Nanobody variants against a Streptosporangiaceae STAS domain protein

The target is a STAS domain-containing protein from Streptosporangiaceae.

Target sequence: MRATVRRRRITACADPQGFCIEGDLDRISLPALTLALASMSNSADIHVDLSGLVFIDVGGLRALVTAAARLEGDHSLILRSAPPQTRRLLDLTGWCSAPGLTLGG

Starting nanobody binder, numbered sequentially rather than by an antibody scheme: QLQLVESGGGLVQAGGSLRLSCTASGSADVMGWFRQGPGKEREFVAVIRVSDGATYYVDSVKGRFTISRDNAKNTLYLQMNSLKSEDTAVYYCAAVREEDGVFQEYWGKGTRVTVSS

The two are predicted to dock like this:
């Protein structure tokens, strides 16, 4: 029997270019994140508002890191309002210095 | 609602080629291919951004697979060359479209590709 898939919502924002993630981030979020990030310009910083994030695990963090690594040039994925659990996972995994990823406010 | 219909899957010998098609009922912002092999998670294969044609591939298919799109037909293609047994999977067409500020994702039902030795 298949478990209920946790809901997430990705909303587009302009100025700065980016999106908001609400709900849960885990390994099954990677396809949706990949598609959403690919819709944005690689030549600009992309802001991700995490204030609505309810849950994140290692798989969800890996999805963010993987998506950020696909960005080209000197631009980065800027994580805004990252909750303490997200910051703690970044410290434990050592991914806070991942290419193309920046912690903001 | 955006509908995606894949075709072109089948049985092919290692080293062979296949071309997958995905016809969409309307436009999308990004289209792409994902695949799910036996006992595995669905994985990224390739995506194309519709606005400028930018493409991204998973490393394991670079140089062998080419994603492309015919804008007039709303049809996405995946040309798969030099096929290997590890390419055996159900291939899913995927798209995202921004609707009222929300990224809506759409998926096809998949087309099966089997690569035999």
């Amino acid at each position: 029997m298949r478990a209920t898939v946790r809901r997430r919502r990705i909303t587009a924002c302009a100025d700065p270019q980016g999106f908001c993630i609400e709900g849960d981030l885990d390994r099954i979020s990677l396809p949706a994140l990949t598609l959403a990030l690919a819709s944005m310009s690689n030549s600009a910083d992309i802001h991700v508002d995490l204030s609505g994030l309810v849950f994140i695990d290692v798989g969800g963090l890996r999805a963010l890191v993987t998506a950020a690594a696909r960005l080209e040039g000197d631009h980065s994925l800027i994580l805004r309002s990252a909750p303490p659990q997200t910051r703690r996972l970044l410290d434990l995994t050592g991914w806070c210095s991942a290419p193309g990823l920046t912690l903001g406010g | 609602q955006l509908q995606l219909v894949e075709s072109g899957g089948g049985l092919v010998q290692a080293g062979g080629s296949l071309r997958l098609s995905c016809t969409a009922s309307g436009s999308a912002d990004v289209m792409g291919w994902f695949r799910q092999g036996p006992g595995k998670e669905r994985e990224f294969v390739a995506v194309i951004r519709v606005s400028d044609g930018a493409t991204y591939y998973v490393d394991s298919v670079k140089g062998r697979f080419t994603i492309s799109r015919d804008n007039a037909k709303n049809t996405l293609y995946l040309q798969m060359n030099s096929l290997k047994s590890e390419d055996t999977a159900v291939y899913y067409c995927a798209a995202v479209r921004e609707e009222d500020g929300v990224f809506q994702e759409y998926w096809g039902k998949g087309t099966r590709v089997t690569v035999s030795s």

All structures and effects on binding described here come from computed models of the complex, not from measurements.

Step 1 makes the binder edits V30F and E105Q. Val30 rests against the target's Ala38 and Ser39, and Glu105 forms a salt bridge with its Arg8. The variant scores far below the starting design, which remains the incumbent. No reliable binding arrangement is predicted; phenylalanine may be too bulky here, but the two edits cannot be separated.

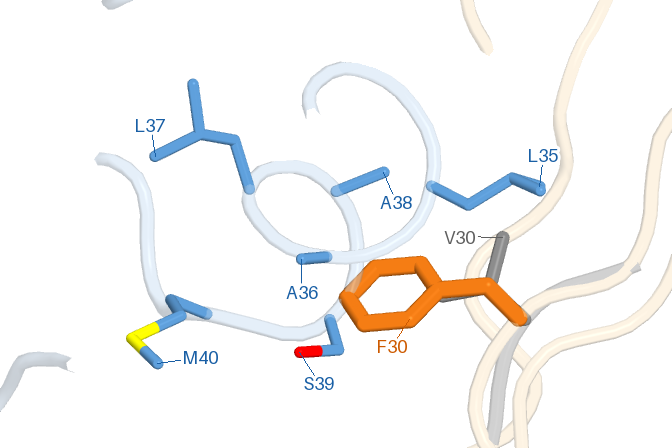
V30F overlaid on the earlier design's pose near target Leu35 to Met40, with the old side chain gray, the new one orange and target residues blue. Each close-up shows one of several predicted models, with close polar atoms joined by dashes; some don't hold up in repeat predictions, and the text doesn't count them.

Step 2 tries E105P, replacing the glutamate that pairs with target Arg8. Predicted affinity is essentially unchanged, and the incumbent stays. Pro105 touches target Ala32, while binder Val47 and Phe103 gain contacts with target Ala38 and Phe19, respectively. The salt bridge seems either dispensable or offset by this packing.

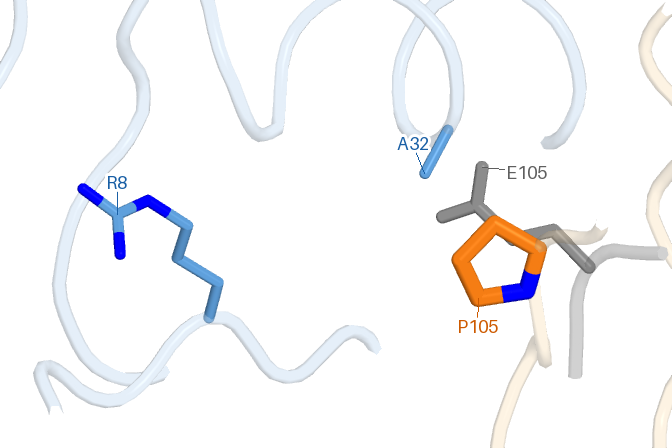
E105P with target Arg8 and Ala32.

Step 3 is R49Y. Binder Arg49 hydrogen-bonds to the target backbone at Ala38 and Met40 and lies against Ser39. The edit is computed to be strongly unfavorable, and the binder cannot be placed with confidence. Tyrosine probably cannot reproduce the way arginine donates hydrogen bonds to several carbonyls at once.

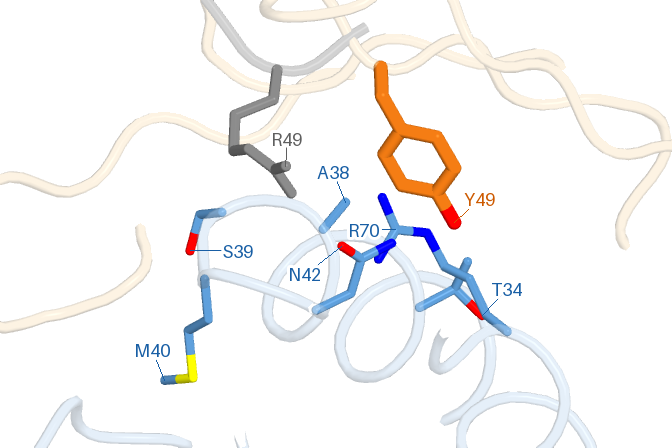
R49Y among target Ala38, Ser39, Met40 and Asn42.

Step 4, V30S, replaces the valine beside target Ala38 and Ser39. Predicted affinity is higher, and the variant becomes the incumbent. Ser30 still touches Ser39 and hydrogen-bonds to the backbone of target Leu35, suggesting that a small polar group suits this helix surface. Binder Val47, Arg49 and Glu105 also gain contacts with target Ala38, Met40 and Ala32, respectively.

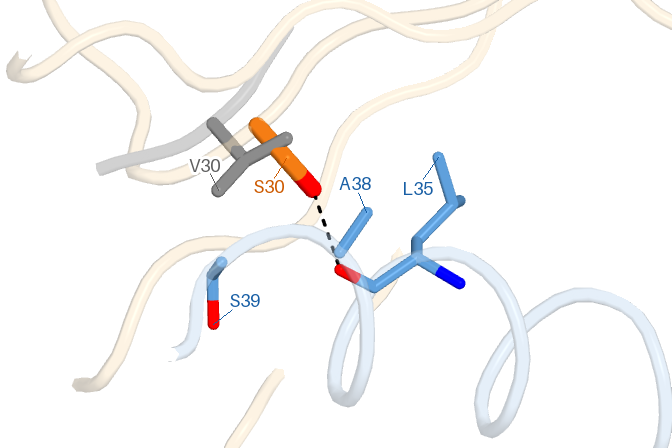
V30S beside target Leu35, Ala38 and Ser39.

Step 5 combines Y56D and E105Y. Tyr56 hydrogen-bonds to the target's Asn42 and touches its Arg70, while Glu105 meets its Arg8 and Ala32. The pair is far inferior by the score. Asp56 only grazes Arg70, Tyr105 keeps just Ala32, and binder Arg49 stops packing against target Met40. Since losing the salt bridge is tolerated in step 2, the missing Tyr56 contacts or the bulk of Tyr105 are likelier causes.

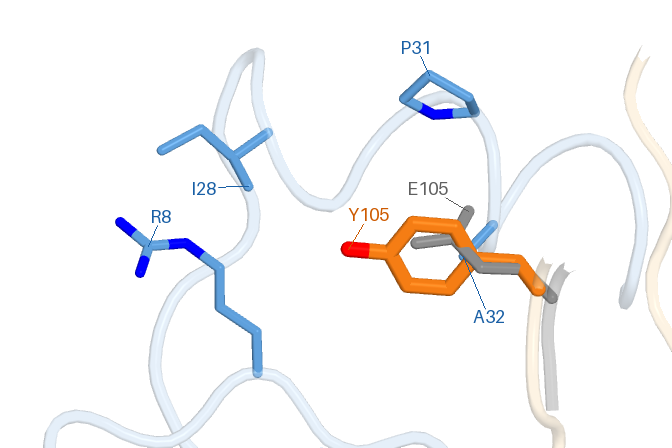
E105Y with target Arg8, Ile28, Pro31 and Ala32.

Step 6 pairs R49T with G101N. Arg49 engages target Ala38 through Met40, and Gly101 shares a backbone hydrogen bond with target Ala12. Predicted affinity is much lower. Asn101 preserves that bond, but Thr49 reaches only Ala38, and binder Tyr56 loses its bond to target Asn42. Threonine is probably too short to stand in for arginine.

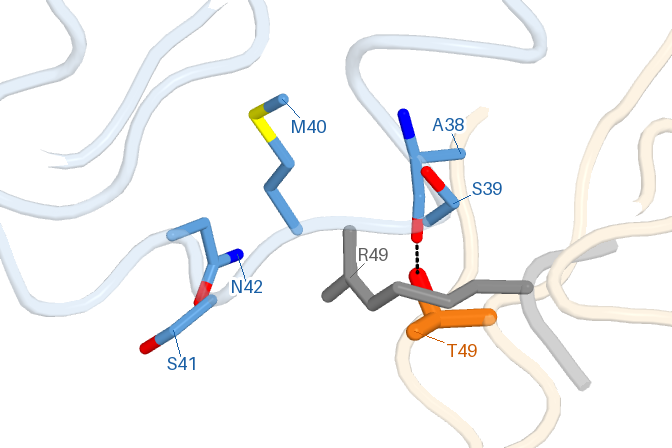
R49T alongside target Ala38 to Asn42.

Step 7 introduces A95S and V96L. Ala95 lies at the edge of contact with target Leu35, and Val96 sits against that same residue. The variant scores about level with the incumbent and is not kept. Ser95 stays peripheral, while Leu96 touches target Ala36 as well as Leu35. There appears to be room for a slightly larger aliphatic side chain, without evident reward.

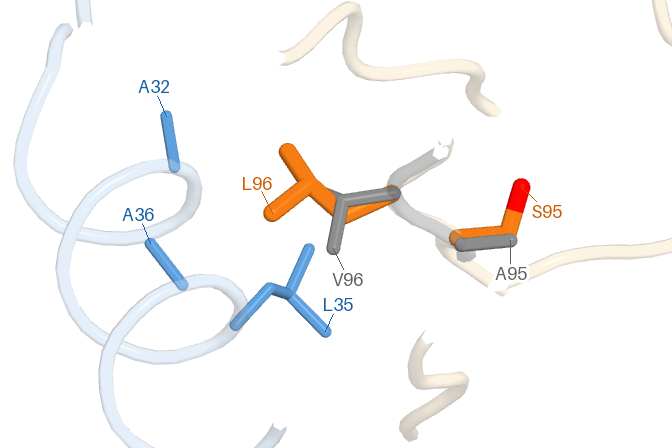
V96L and A95S near target Ala32, Leu35 and Ala36.

Step 8 makes Y56L and A95L. Tyr56 contacts target Asn42 and Arg70, whereas Ala95 hardly reaches target Leu35. Together the edits are computed to be unfavorable. Leu56 lies against target Thr66 and Arg70 but cannot hydrogen-bond to Asn42, and Leu95 remains marginal. The lost bond is a plausible cause, as in step 5, though Leu95 may contribute.

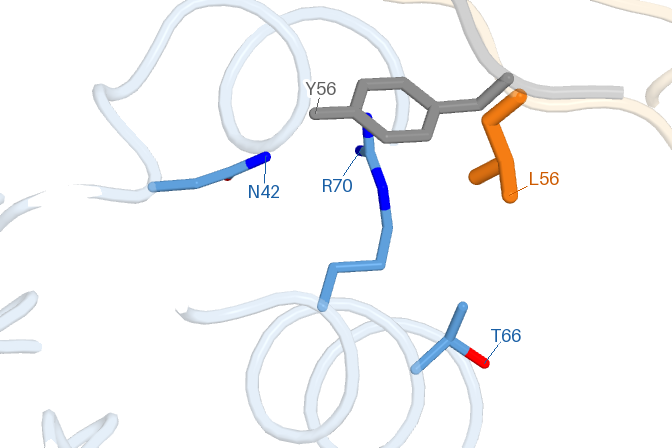
Y56L with target Asn42, Thr66 and Arg70.

Step 9, S30T, adds a methyl group to the serine that bonds to the target's Leu35 backbone and touches its Ser39. The variant scores below the incumbent. Thr30 bonds to the backbones of both residues and presses on Leu35, while binder Arg49 loses its packing against target Met40. The methyl may disturb the local fit by more than the added bond repays.

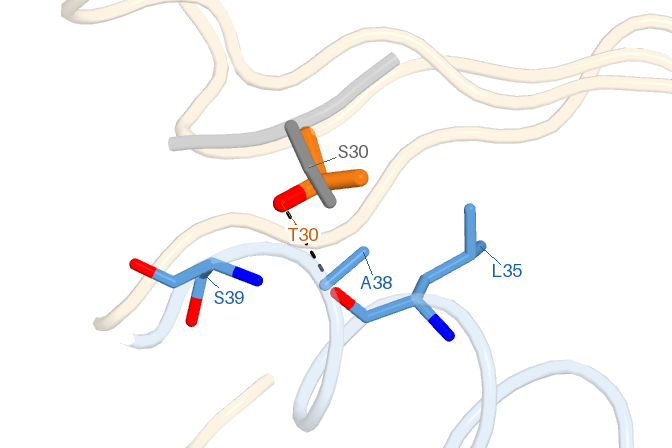
S30T beside target Leu35, Ala38 and Ser39.

Step 10 joins E98V to E105P. Glu98 touches target Ala12, and Glu105 contacts target Arg8 and Ala32. This variant is superior by the score, so both edits carry forward. Val98 and Pro105 keep the alanine contacts, without the salt bridge. Nonpolar side chains may suit these alanines better than carboxylates do. The neutral result for E105P in step 2 points toward Val98, but that comparison has a different background.

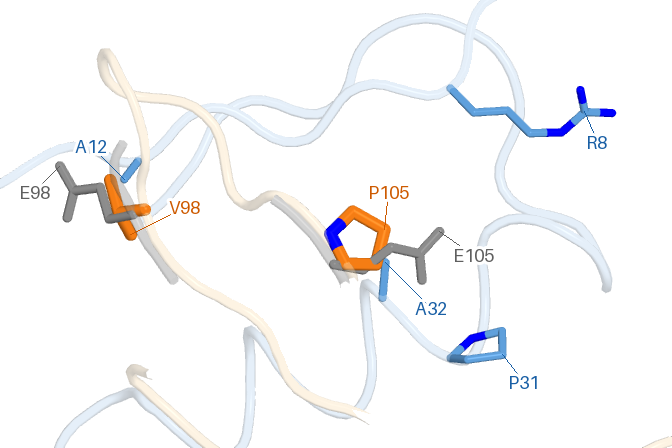
E105P and E98V with target Arg8, Ala12, Pro31 and Ala32.

Step 11 tests V98F and V102H, at valines touching target Ala12 and Arg9, respectively. Predicted affinity is far lower. Phe98 stays on Ala12, but His102 leaves Arg9 and only brushes target Ile10 and Thr11. Binder Phe103 loses Thr11, and binder Glu41 loses target Arg27. The larger rings may unsettle the binder loop that lies along the target strand.

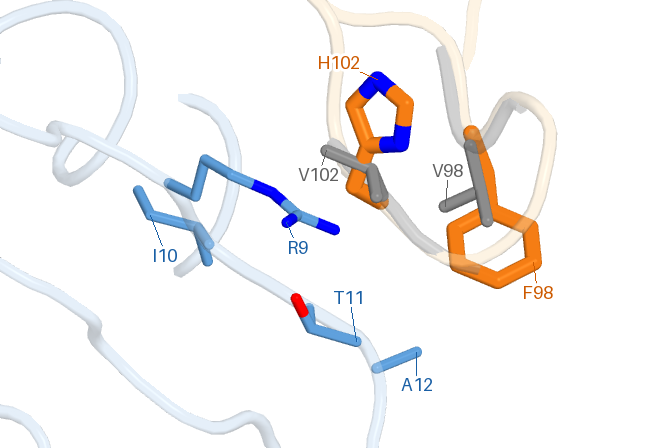
V102H and V98F along target Arg9 to Ala12.

Step 12 applies R49S and V98W. In this incumbent, Arg49 bonds to target Asn42 as well as the Ala38 and Met40 backbones, and Val98 touches target Ala12. The combination is computed to be highly unfavorable. Ser49 retains only the Ala38 bond. Trp98 still meets Ala12, but binder Val102 loses target Arg9, and binder Phe103 loses target Thr11 and Met40. Both shorter reach at 49 and bulk at 98 could matter.

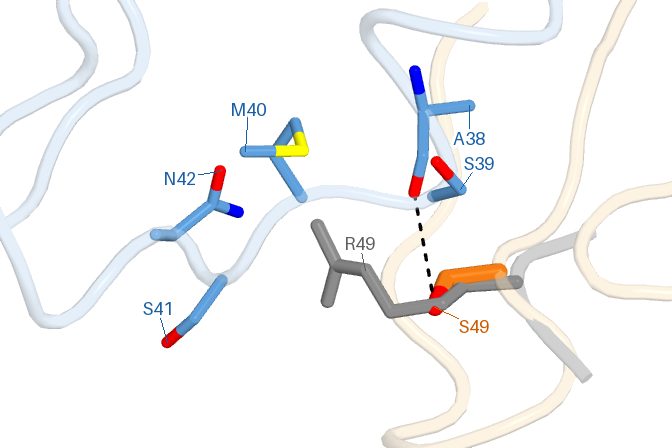
R49S alongside target Ala38 to Asn42.

Step 13 brings in D29L and V96F. Asp29 scarcely contacts target Ser39, and Val96 rests on target Leu35. The result scores well below the incumbent. Leu29 now lies against Ser39, and Phe96 spreads over target Ala32, Leu35 and Ala36. These added contacts do not explain the large drop, although a rigid ring might crowd the helix.

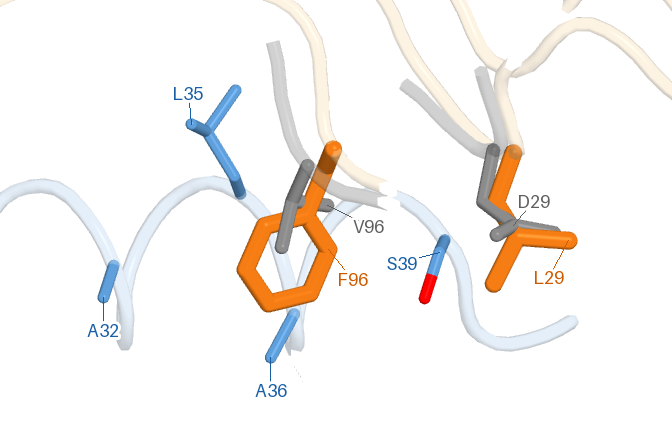
V96F and D29L with target Ala32, Leu35, Ala36 and Ser39.

Step 14 is S30V, at the serine bonded to the backbone of target Leu35. Predicted affinity is much lower. Val30 touches target Leu35, Ala38 and Ser39 but has no hydroxyl to make the bond, and binder Val98 loses target Ala12. As in step 4, nonpolar packing seems a poor substitute for serine's hydrogen bond.

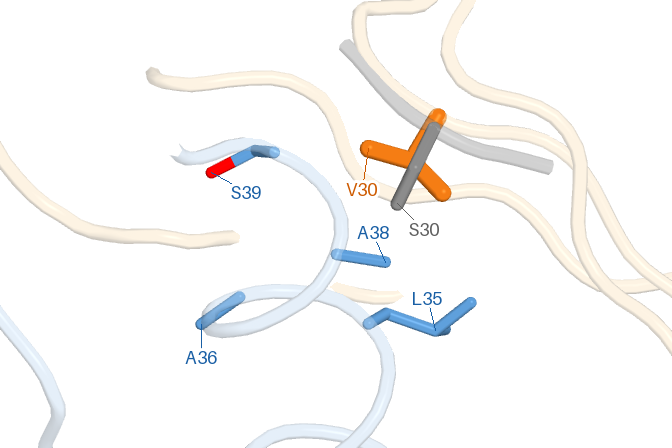
S30V beside target Leu35, Ala36, Ala38 and Ser39.

Step 15 couples D29Y with S30V. Asp29 skims target Ser39, while Ser30 touches it and bonds to target Leu35. By the score, the variant is far inferior. Tyr29 settles against Ser39, but the Leu35 bond disappears, as does the contact of binder Val98 with target Ala12. Valine alone could account for this, leaving the tyrosine's share unclear.

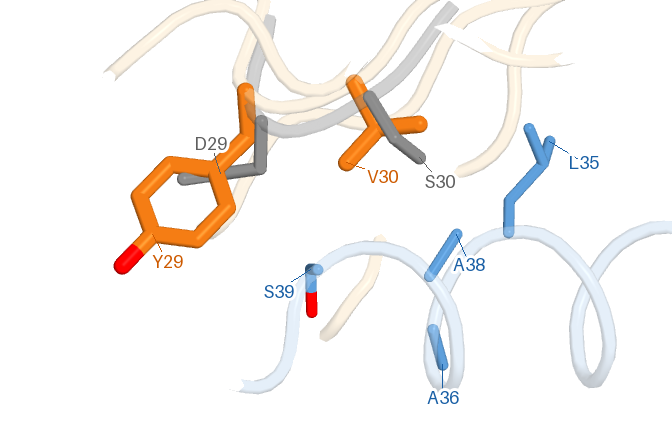
S30V and D29Y near target Leu35, Ala38 and Ser39.

Step 16 combines S30V and R49H, replacing side chains that bond to the target backbone at Leu35, Ala38 and Met40. The pair scores far below the incumbent, and no dependable model of the complex emerges. Changing both donors probably removes much of what positions the binder at the end of this helix.

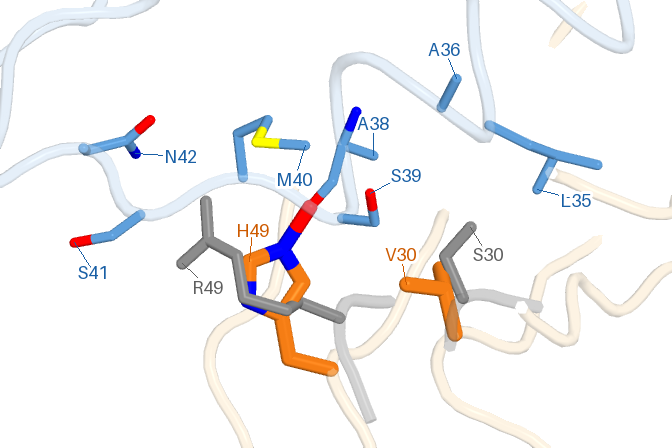
R49H and S30V with target Leu35, Ala38, Ser39, Met40 and Asn42.

Step 17 makes D29Y alone, at the aspartate just within reach of target Ser39. The edit is computed to be strongly unfavorable. Tyr29 makes fuller contact with Ser39, so the contacts offer no explanation. The aromatic ring may be hard for this binder loop to accommodate.

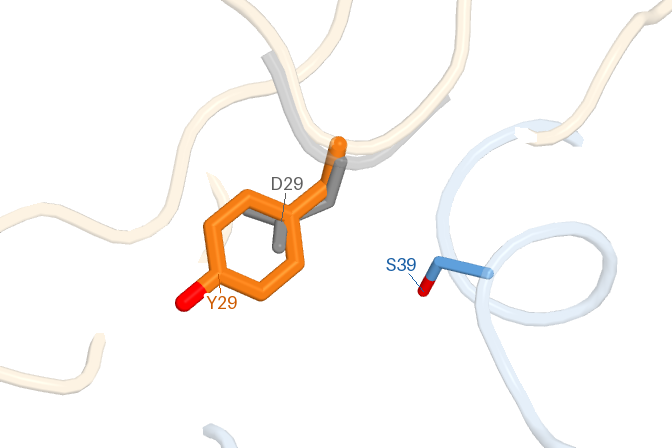
D29Y next to target Ser39.

Step 18 pairs D29L with G101R. Asp29 grazes target Ser39, and Gly101 bonds backbone to backbone with target Ala12. Predicted affinity is higher, and both edits are kept. Leu29 rests against Ser39, while Arg101 preserves the main-chain bond and adds another to the Ala12 backbone. Either edit could supply the gain. Leu29 being tolerated here also makes Phe96 the likelier problem in step 13.

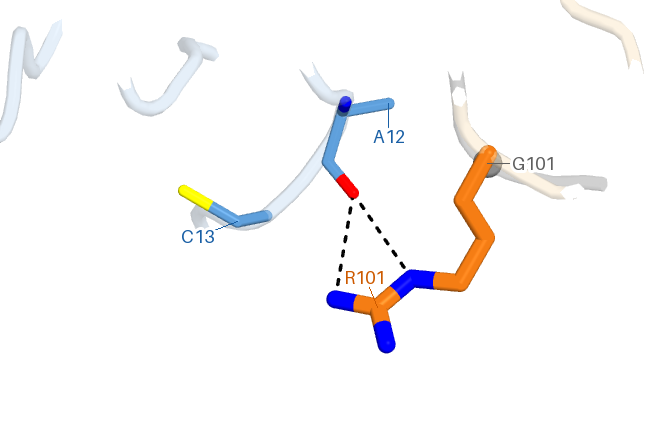
G101R with target Ala12 and Cys13.

This variant is the best overall and scores far above the start, carrying D29L, V30S, E98V, G101R and E105P.

Final sequence: QLQLVESGGGLVQAGGSLRLSCTASGSALSMGWFRQGPGKEREFVAVIRVSDGATYYVDSVKGRFTISRDNAKNTLYLQMNSLKSEDTAVYYCAAVRVEDRVFQPYWGKGTRVTVSS

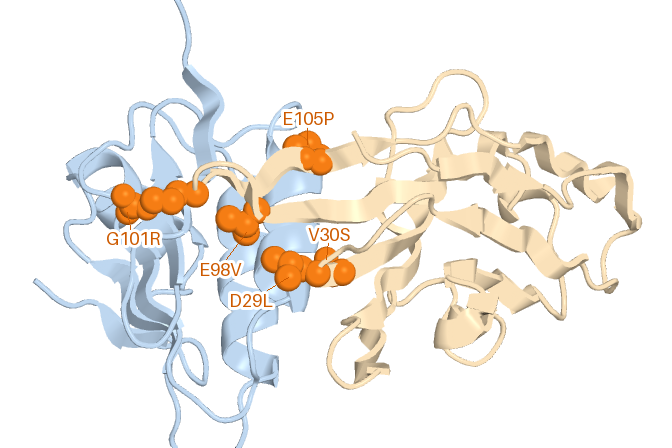
The final complex, with the target pale blue, the binder pale orange and side chains that differ from the start as orange spheres.

The predictions favor a binder that hydrogen-bonds to this target's exposed backbone around a nonpolar contact patch. Binder Phe34, Phe44, Val47, Val96, Pro105 and Trp107 cover the target helix from Pro31 to Ala38. Binder Arg101 and Phe103 pair with the target strand at Ala12 and Ile10, and the Phe103 ring also reaches target Phe19, Ala36 and Met40. Binder Glu41 adds a salt bridge to target Arg27. Most of these positions are never varied, so their importance is inferred from the models.

The clearest predicted preferences in the binder are serine at 30, a small donor close to the helix, and arginine at 49, a long donor spanning target Ala38 to Asn42. With less certainty, because the edits come in pairs, the predictions favor tyrosine at 56 to bond with target Asn42, modest aliphatic side chains at 29, 96, 98 and 102, arginine at 101 and proline at 105. They disfavor branching at 30, the tested replacements of Arg49 and tyrosine at 29, and probably aromatic bulk at 96 and 98 as well.